Designing a nanobody against the toxin RelE

The target, the addiction module toxin RelE: MAKFREVFEHPEFKRDKKQLTKRFRTLEDDLDNLINYSIYSYHKCNIDNKGIFRIPGLGFENPPVYKVRKFACKALKGKGAQTGLRLIYAYLKDEDRIELVEIYFKEKQSTECDKGRIKRRYFESV

The starting nanobody: QVQLQESGGGLVQAGGSLRLSCAASGSISSSDLAGWYRQAPGKQREFVAISNDEKTSYAGSVKGRFTISRDNAKNTVYLQMNSLEPEDTAVYYCNVIIDFRPYWGQGTQVTVSA

This is the structural model for those sequences.
């Protein structure tokens, strides 16, 4: 399988993933599938499945940062695409690198990503 | 849960053609991704083709020779393979991505003899 050159996990993302894996036992496999097939198709094949969105209003254009909504997790019986799991990642096109920033479960309608985390990583470095 | 069943593989001489079919047990919507991957002995599974209802994309090694298509009314995905070469010999796997979750068929063997 053709893959991104690198998939990098920020330290905060590793903590997120560790905690969520206790609840969602298949999370690592599901995340690998998401990256290798859906995220890859979006960036490399220009094929949109209507679940990956660029996050606007961050105060910088590079790297672009994306949100994946409602991705499937095998550990949730009958809850496929309707799960509350969200992934935040950046795509560094020149390096062919995916950087995983945050993963969270949307417990409430109001639950949102941590824009401060995103800005600390990317805003001042461009 | 979606189950996929491939058919249409077999032995063909170089320069020949085959058409693979993949029947899905559930509905495939216009935004769902459907694709084909292949795995030759001793190699990793590699991308061949992918589509939704609007766009297609192909691996460089098959572009111009292979055509992916689908019939959503029949929940079936096709791969037309023309000008086959011995290097196309592999097990071909159907893949459908519904709400970011990949589903795989069991594979069908394609063997291209010189």
């Amino acid at each position: 399988m053709a893959k991104f050159r690198e998939v990098f996990e920020h330290p905060e993302f590793k903590r997120d993933k560790k905690q969520l894996t206790k609840r969602f036992r298949t999370l690592e496999d599901d995340l690998d599938n998401l990256i290798n097939y859906s995220i890859y198709s979006y960036h490399k094949c220009n094929i949109d499945n209507k679940g990956i969105f660029r996050i606007p209003g961050l105060g910088f254009e590079n790297p672009p940062v994306y949100k994946v909504r409602k991705f499937a997790c095998k550990a949730l019986k009958g809850k496929g695409a309707q799960t509350g799991l969200r992934l935040i990642y950046a795509y560094l096109k020149d390096e062919d690198r995916i950087e995983l920033v945050e993963i969270y479960f949307k417990e409430k309608q109001s639950t949102e990503c941590d824009k401060g985390r995103i800005k600390r990583r990317y805003f001042e470095s461009v | 849960q979606v189950q996929l069943q491939e058919s249409g593989g077999g032995l063909v001489q170089a320069g020949g053609s085959l058409r693979l079919s993949c029947a899905a047990s559930g509905s495939i919507s216009s935004s769902d991704l459907a694709g084909w991957y292949r795995q030759a002995p001793g190699k990793q599974r590699e991308f061949v083709a992918i589509s939704n209802d609007e766009k297609t994309s192909y691996a460089g090694s098959v572009k111009g020779r292979f055509t992916i298509s689908r019939d959503n009314a029949k929940n079936t995905v096709y791969l037309q393979m023309n000008s086959l070469e011995p290097e196309d010999t592999a097990v071909y796997y159907c893949n459908v991505i519904i709400d970011f979750r990949p589903y795989w068929g069991q594979g069908t063997q394609v063997t291209v003899s010189a």

The target site combines helical residues, including Leu34, Tyr37, Ser38 and Cys45, with strand residues Ile52 and Val68 and loops around Ile47 and Ala72. Numbering is sequential along each chain, with no antibody scheme. All structures, and all verdicts on whether a swap helps binding, are computed rather than measured.

Problem: In round 1, what happens if binder Leu33 goes to Phe and Ser57 to Arg?

Solution: Predicted affinity is lower, so the starting design stays. Leu33 lay against target Ile47 and Asn49, and Ser57 against Cys45 and Ile47. The variant cannot be placed reliably, so contacts cannot explain the loss.

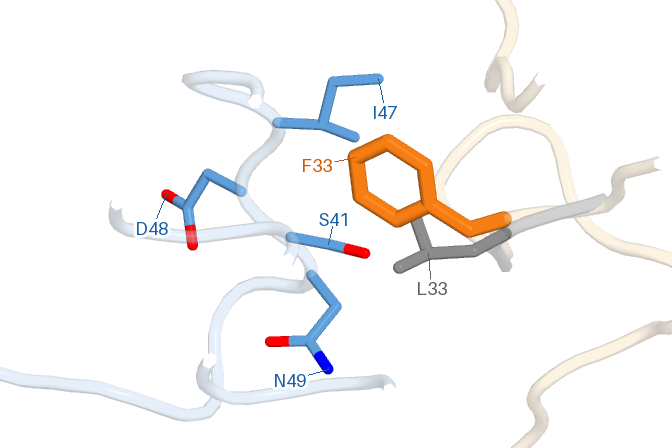
Leu33 to Phe is overlaid on the earlier pose near target Ile47 and Asn49, with the old side chain gray, the new orange and the target blue. The close-ups each come from a single predicted structure, whose polar contacts are dashed; the text follows the consensus of the predictions, so the two can differ.

Problem: What about binder Leu33 to Gln?

Solution: The swap is predicted to be advantageous and gives the new running best. The amide trades leucine's packing for hydrogen bonds to target Ser41 and the Tyr37 backbone. Binder Phe47 and Ile50 gain packing, and Glu54 forms a salt bridge with target Lys50, which binder Ser31 leaves. The benefit may therefore be partly indirect.

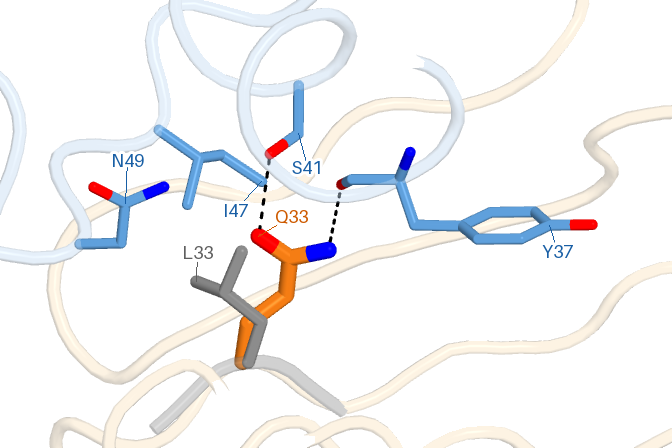
Leu33 to Gln is shown with target Tyr37, Ser41, Ile47 and Asn49.

Problem: How does the binder fare with Gln33 to Trp and Phe100 to Glu?

Solution: Predicted affinity is far lower, and both are dropped. No dependable pose emerges. Phe100 sat in a largely nonpolar pocket including target Leu34, Ile52 and Val68, where burying a charge is probably costly, though the bulk of binder Trp33 may also matter.

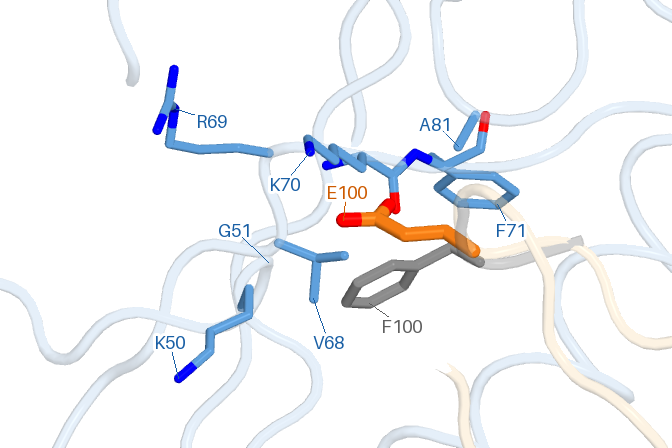
Phe100 to Glu is overlaid on the earlier pose near target Val68, Lys70 and Phe71.

Problem: What follows from binder Ile97 to Leu and Phe100 to Met?

Solution: Predicted affinity is higher, and both carry forward. Leu97 keeps target Tyr37 and adds Ser38. Met100 fills much the same pocket, losing target Val68 but gaining a hydrogen bond from its backbone to Ser38. A flexible nonpolar chain may settle in more easily, although neither swap is tested alone.

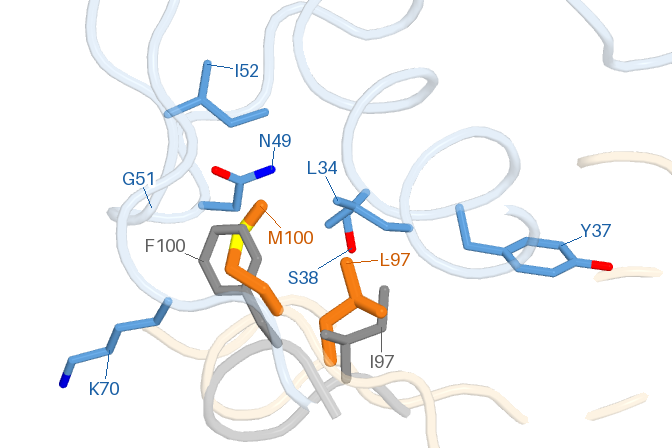
Phe100 to Met and Ile97 to Leu appear with target Leu34, Tyr37, Ser38 and Ile52.

Problem: And binder Gln33 to Pro with Arg101 to Phe?

Solution: The pair is predicted to be advantageous and joins the running best. Pro33 still rests on target Ile47 but gives up the hydrogen bond to Ser41, which thus seems dispensable. Phe101 keeps arginine's contacts with target Ala72 and Lys74 without placing a positive charge beside that lysine. Binder Leu97 loses target Ser38.

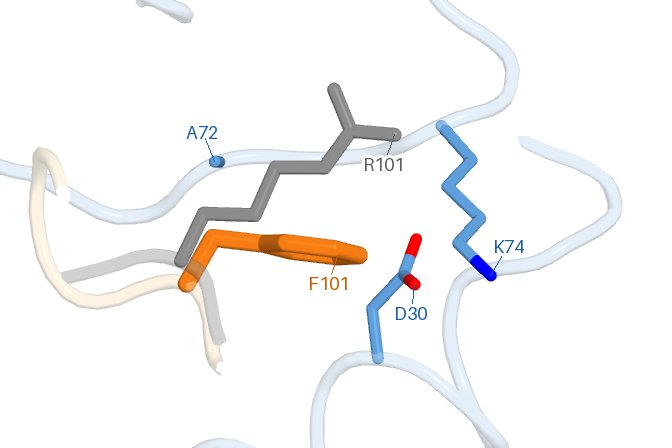
Arg101 to Phe is shown with target Asp30, Ala72 and Lys74.

Problem: What does binder Ser57 to Pro do?

Solution: It is predicted to be damaging, so serine stays. Proline keeps target Cys45 and adds Ile47, but binder Pro33, Ile50 and Leu97 each lose a contact. Its constrained backbone may shift how the nanobody sits.

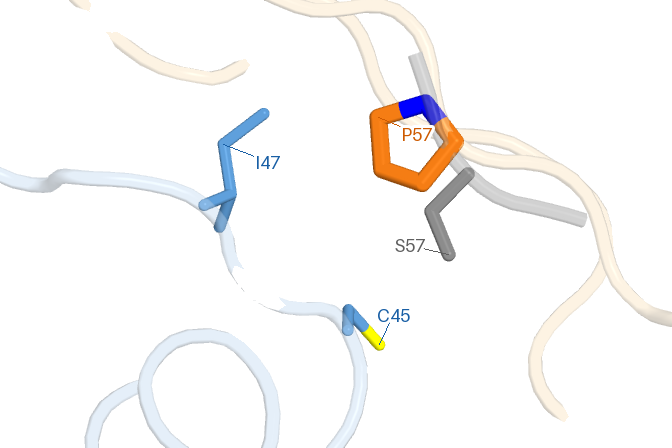
Ser57 to Pro appears beside target Cys45 and Ile47.

Problem: What if binder Phe101 returns to Arg?

Solution: The reversal is predicted to be tolerated, with no clear change, and the running best keeps Phe. Both residues touch target Ala72 and Lys74, and the restored like charge apparently costs little. This points to binder Pro33 as the source of the gain in round 5.

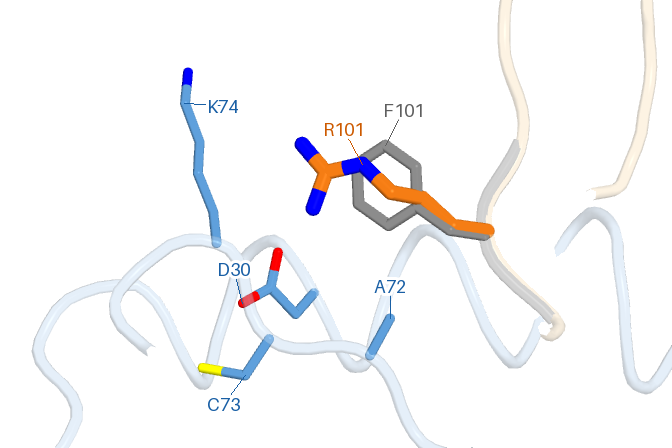
Phe101 to Arg is shown with target Asp30, Ala72 and Lys74.

Problem: How do binder Ser51 to Val, Glu54 to Asp, Ser57 to Phe and Phe101 to Gln fare together?

Solution: Predicted affinity is higher, and all four enter the running best. Gln101 hydrogen bonds to the backbones of target Asp30 and Ala72, which a phenyl ring cannot do. Phe57 keeps the contact with target Cys45. Val51 and Asp54 make no lasting contact, whereas Glu54 sat near the like-charged target Asp48. Elsewhere, binder Asp99 gains a backbone hydrogen bond with target Ala72, binder Met100 reaches target Val68 and Phe71, and binder Phe47 loses its packing. The new hydrogen bonds plausibly help, but no single swap can take the credit.

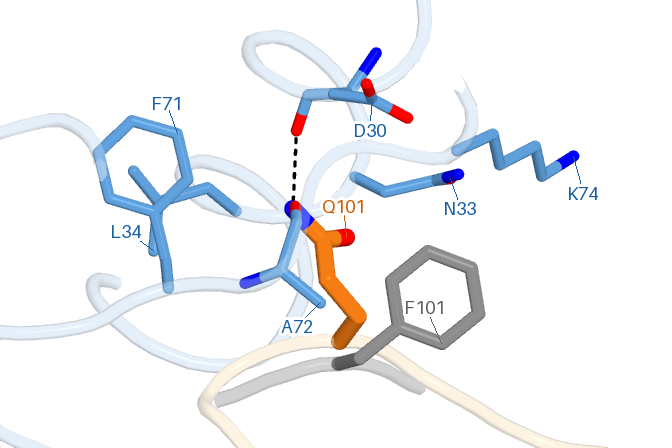
Phe101 to Gln appears with target Asp30, Asn33, Ala72 and Lys74.

Problem: What of binder Pro33 to Ile, Asn52 to Lys, Lys55 to Trp and Met100 to His?

Solution: The set is predicted to be very damaging and is discarded. Ile33 and Lys52 preserve the earlier contacts, and position 55 stays peripheral. His100 hydrogen bonds to target Ser38 and the Arg69 backbone but loses Asn49, Ile52 and Phe71. Polar bonds may be poor compensation for that packing, though the other swaps could contribute.

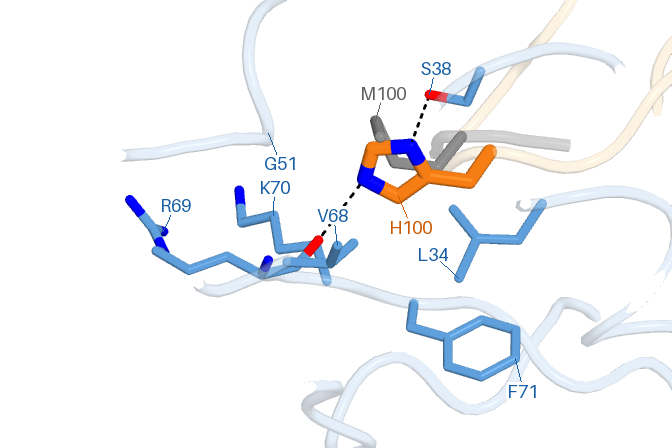
Met100 to His is shown with target Leu34, Ser38, Arg69 and Phe71.

Problem: What comes of binder Ser31 to Thr and Thr56 to Gln?

Solution: Predicted affinity is about the same, and the running best stands. Position 31 still leans on target Lys50, and binder position 56 still only grazes target Ile47.

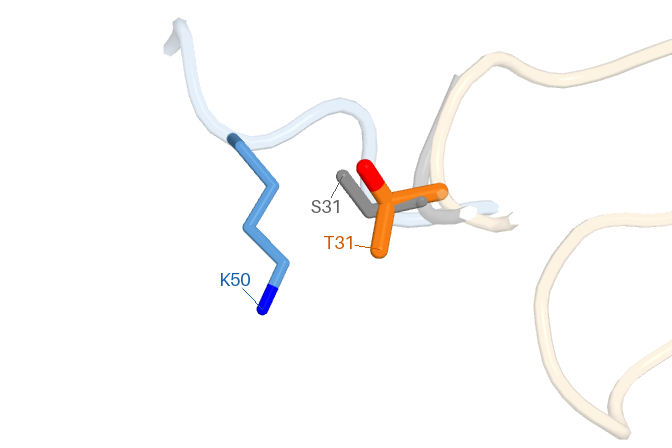
Ser31 to Thr appears beside target Lys50.

Problem: What if binder Phe57 returns to Ser and Met100 to Phe?

Solution: Predicted affinity is lower, so neither is kept. Ser57 still meets target Cys45, Phe100 retains the pocket contacts and adds target Lys70, and binder Asp53 gains a salt bridge to target Lys50. The contacts do not explain this loss.

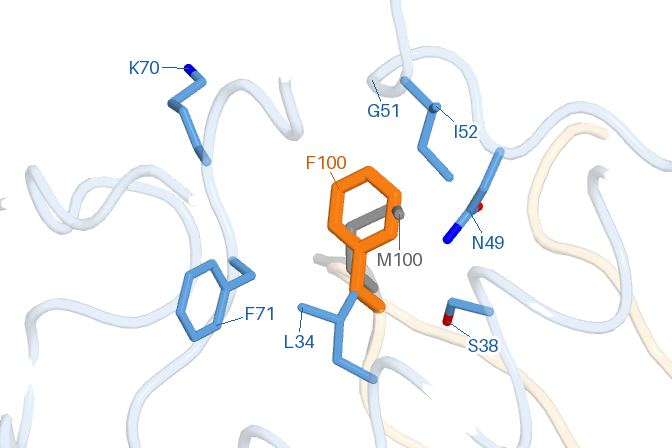
Met100 to Phe is shown with target Leu34, Ser38, Ile52 and Lys70.

Problem: How about binder Ser31 to Trp, Phe57 to Val, Leu97 to Phe and Met100 to Glu?

Solution: These are predicted to be very damaging and are dropped. The old residues touched target Lys50, Cys45, Tyr37 and the pocket, respectively, while the new ones cannot be located with confidence. As in round 3, glutamate at binder position 100 is a suspect, but again it has company.

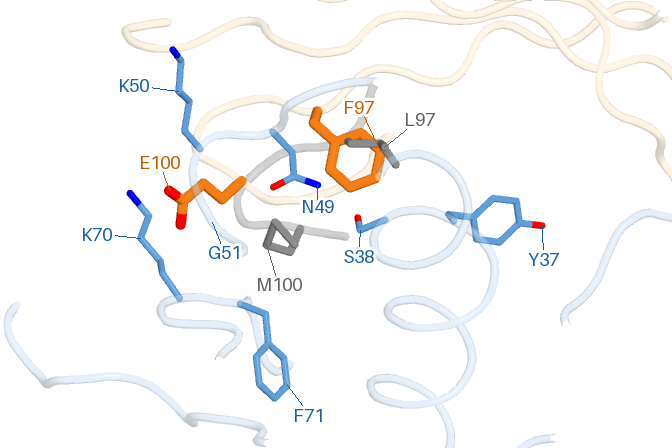
Met100 to Glu and Leu97 to Phe are overlaid on the earlier pose near target Tyr37, Ser38 and Phe71.

Problem: What is the effect of binder Ile50 to Tyr?

Solution: Predicted affinity is lower, and isoleucine stays. It spans target Cys45 and Ile47, whereas tyrosine touches only Ile47. Binder Asn52 and Leu97 also lose packing, suggesting that the larger ring displaces its neighbours.

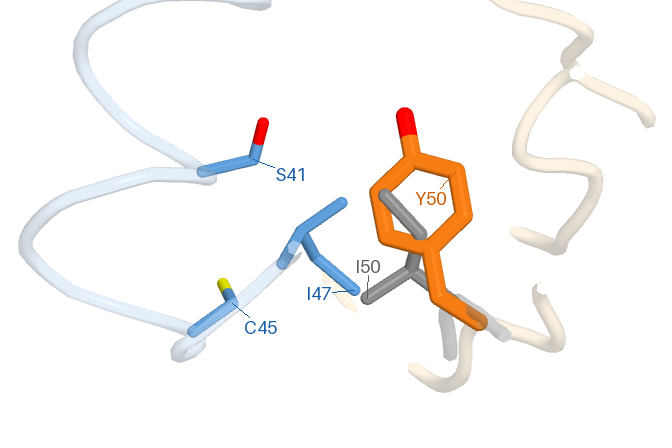
Ile50 to Tyr appears with target Ser41, Cys45 and Ile47.

Problem: Where do binder Ser31 to Arg, Ile50 to Val, Asp53 to Tyr and Thr56 to Ala lead?

Solution: Predicted affinity is far lower, and none is kept. Val50 retains isoleucine's contacts, while Tyr53 and Ala56 lose marginal ones. Arg31 brings a positive charge near target Lys50 just as a nearby binder acid disappears, so repulsion may contribute.

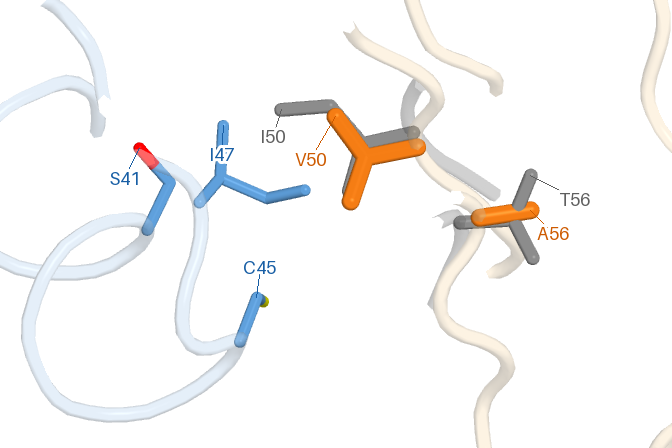
Ile50 to Val and Thr56 to Ala are shown with target Ser41, Cys45 and Ile47.

Problem: What about binder Ile50 to Phe, Asp53 to Ser, Phe57 to Lys and Asp99 to Pro?

Solution: The combination is predicted to be very damaging and is set aside. Its pose is too uncertain to interpret. Proline lacks a backbone NH and might disrupt the bond Asp99 made with target Ala72, while the swaps at binder positions 50 and 57 could disturb packing on target Cys45.

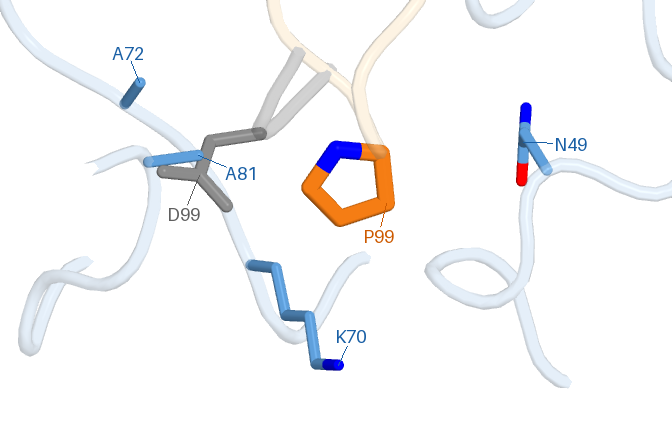
Asp99 to Pro is overlaid on the earlier pose near target Lys70 and Ala72.

Problem: How does the binder respond to Met100 to Phe and Gln101 to Arg?

Solution: Predicted affinity is far lower, leaving the running best unchanged. Phe100 touches the same residues as methionine, but Arg101 gives up the hydrogen bonds to target Asp30 and Ala72 and meets only Lys74. Round 11 also included Phe100 and lost less, which suggests that binder Gln101 matters.

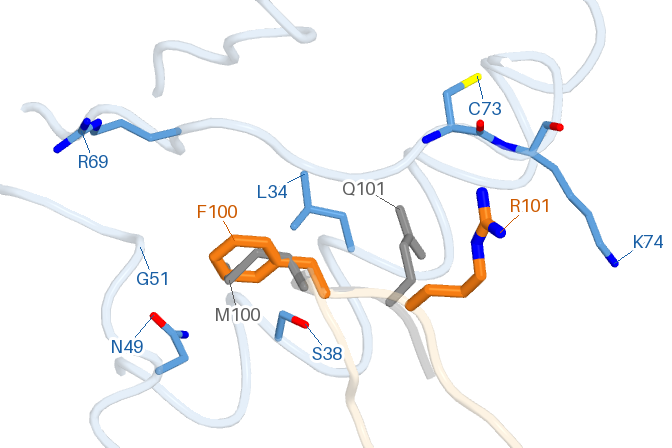
Met100 to Phe and Gln101 to Arg appear with target Leu34, Ser38 and Lys74.

Problem: What happens with binder Ile50 to Pro?

Solution: The swap is predicted to be damaging and is dropped. Both residues touch target Cys45 and Ile47, so the contacts offer no explanation, though proline may strain the backbone.

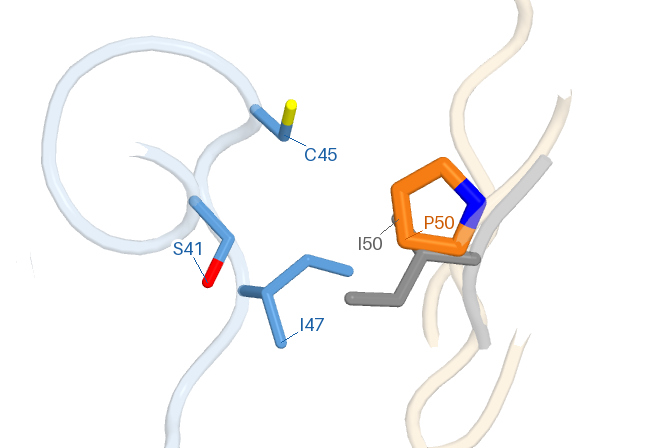
Ile50 to Pro is shown with target Ser41, Cys45 and Ile47.

Problem: And binder Ile50 to Glu with Asp99 to Thr?

Solution: Predicted affinity is far lower, and neither carries forward. Thr99 keeps the backbone bond to target Ala72 and adds packing on Phe71, Ala72 and Gln82. Glu50 hydrogen bonds to target Ser41 but loses Cys45. Placing its charge against the nonpolar target Ile47 may outweigh the added contacts.

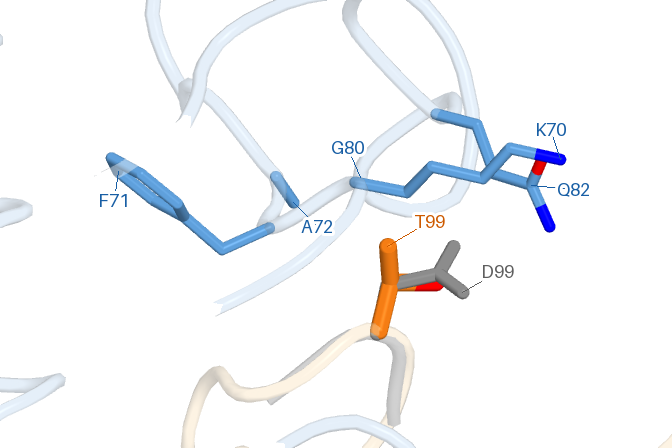
Asp99 to Thr appears with target Phe71, Ala72 and Gln82.

The overall best is the design from round 8, with predicted affinity far higher than the start and an interface modelled with moderate confidence.

Its sequence: QVQLQESGGGLVQAGGSLRLSCAASGSISSSDPAGWYRQAPGKQREFVAIVNDDKTFYAGSVKGRFTISRDNAKNTVYLQMNSLEPEDTAVYYCNVLIDMQPYWGQGTQVTVSA

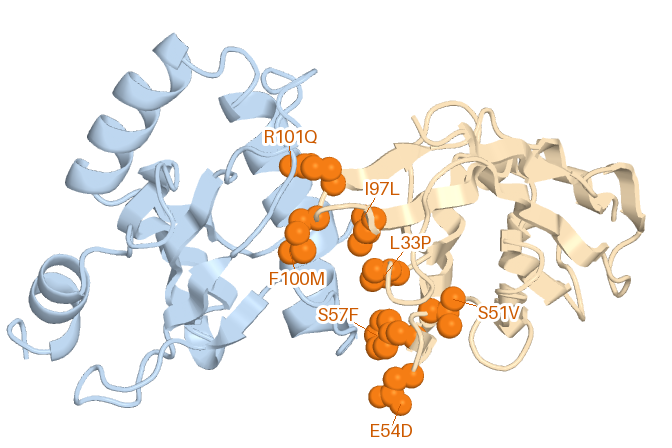
The final complex shows the target in pale blue and the binder in pale orange, with side chains that differ from the start as orange spheres.

What does RelE want from a binder? The predictions favor a flexible nonpolar residue, methionine, at binder position 100, in the pocket lined by target Leu34, Ile52, Val68 and Phe71. Beside it they favor a neutral amide at 101 that bonds to the backbones of target Asp30 and Ala72, and a binder backbone at 99 free to pair with that alanine. Binder Pro33, Ile50, Asn52 and Phe57 cover the target stretch from Cys45 to Asn49, mostly by nonpolar packing, while binder Tyr37, Leu97, Pro102 and Trp104 gather around target Tyr37.

The predictions disfavor proline at binder positions 50 and 57, and tyrosine at 50. Less certainly, because these swaps came in groups, they disfavor charged or polar residues at 100, large aromatics at 33, an acid at 50, proline at 99 and a positive charge facing target Lys50.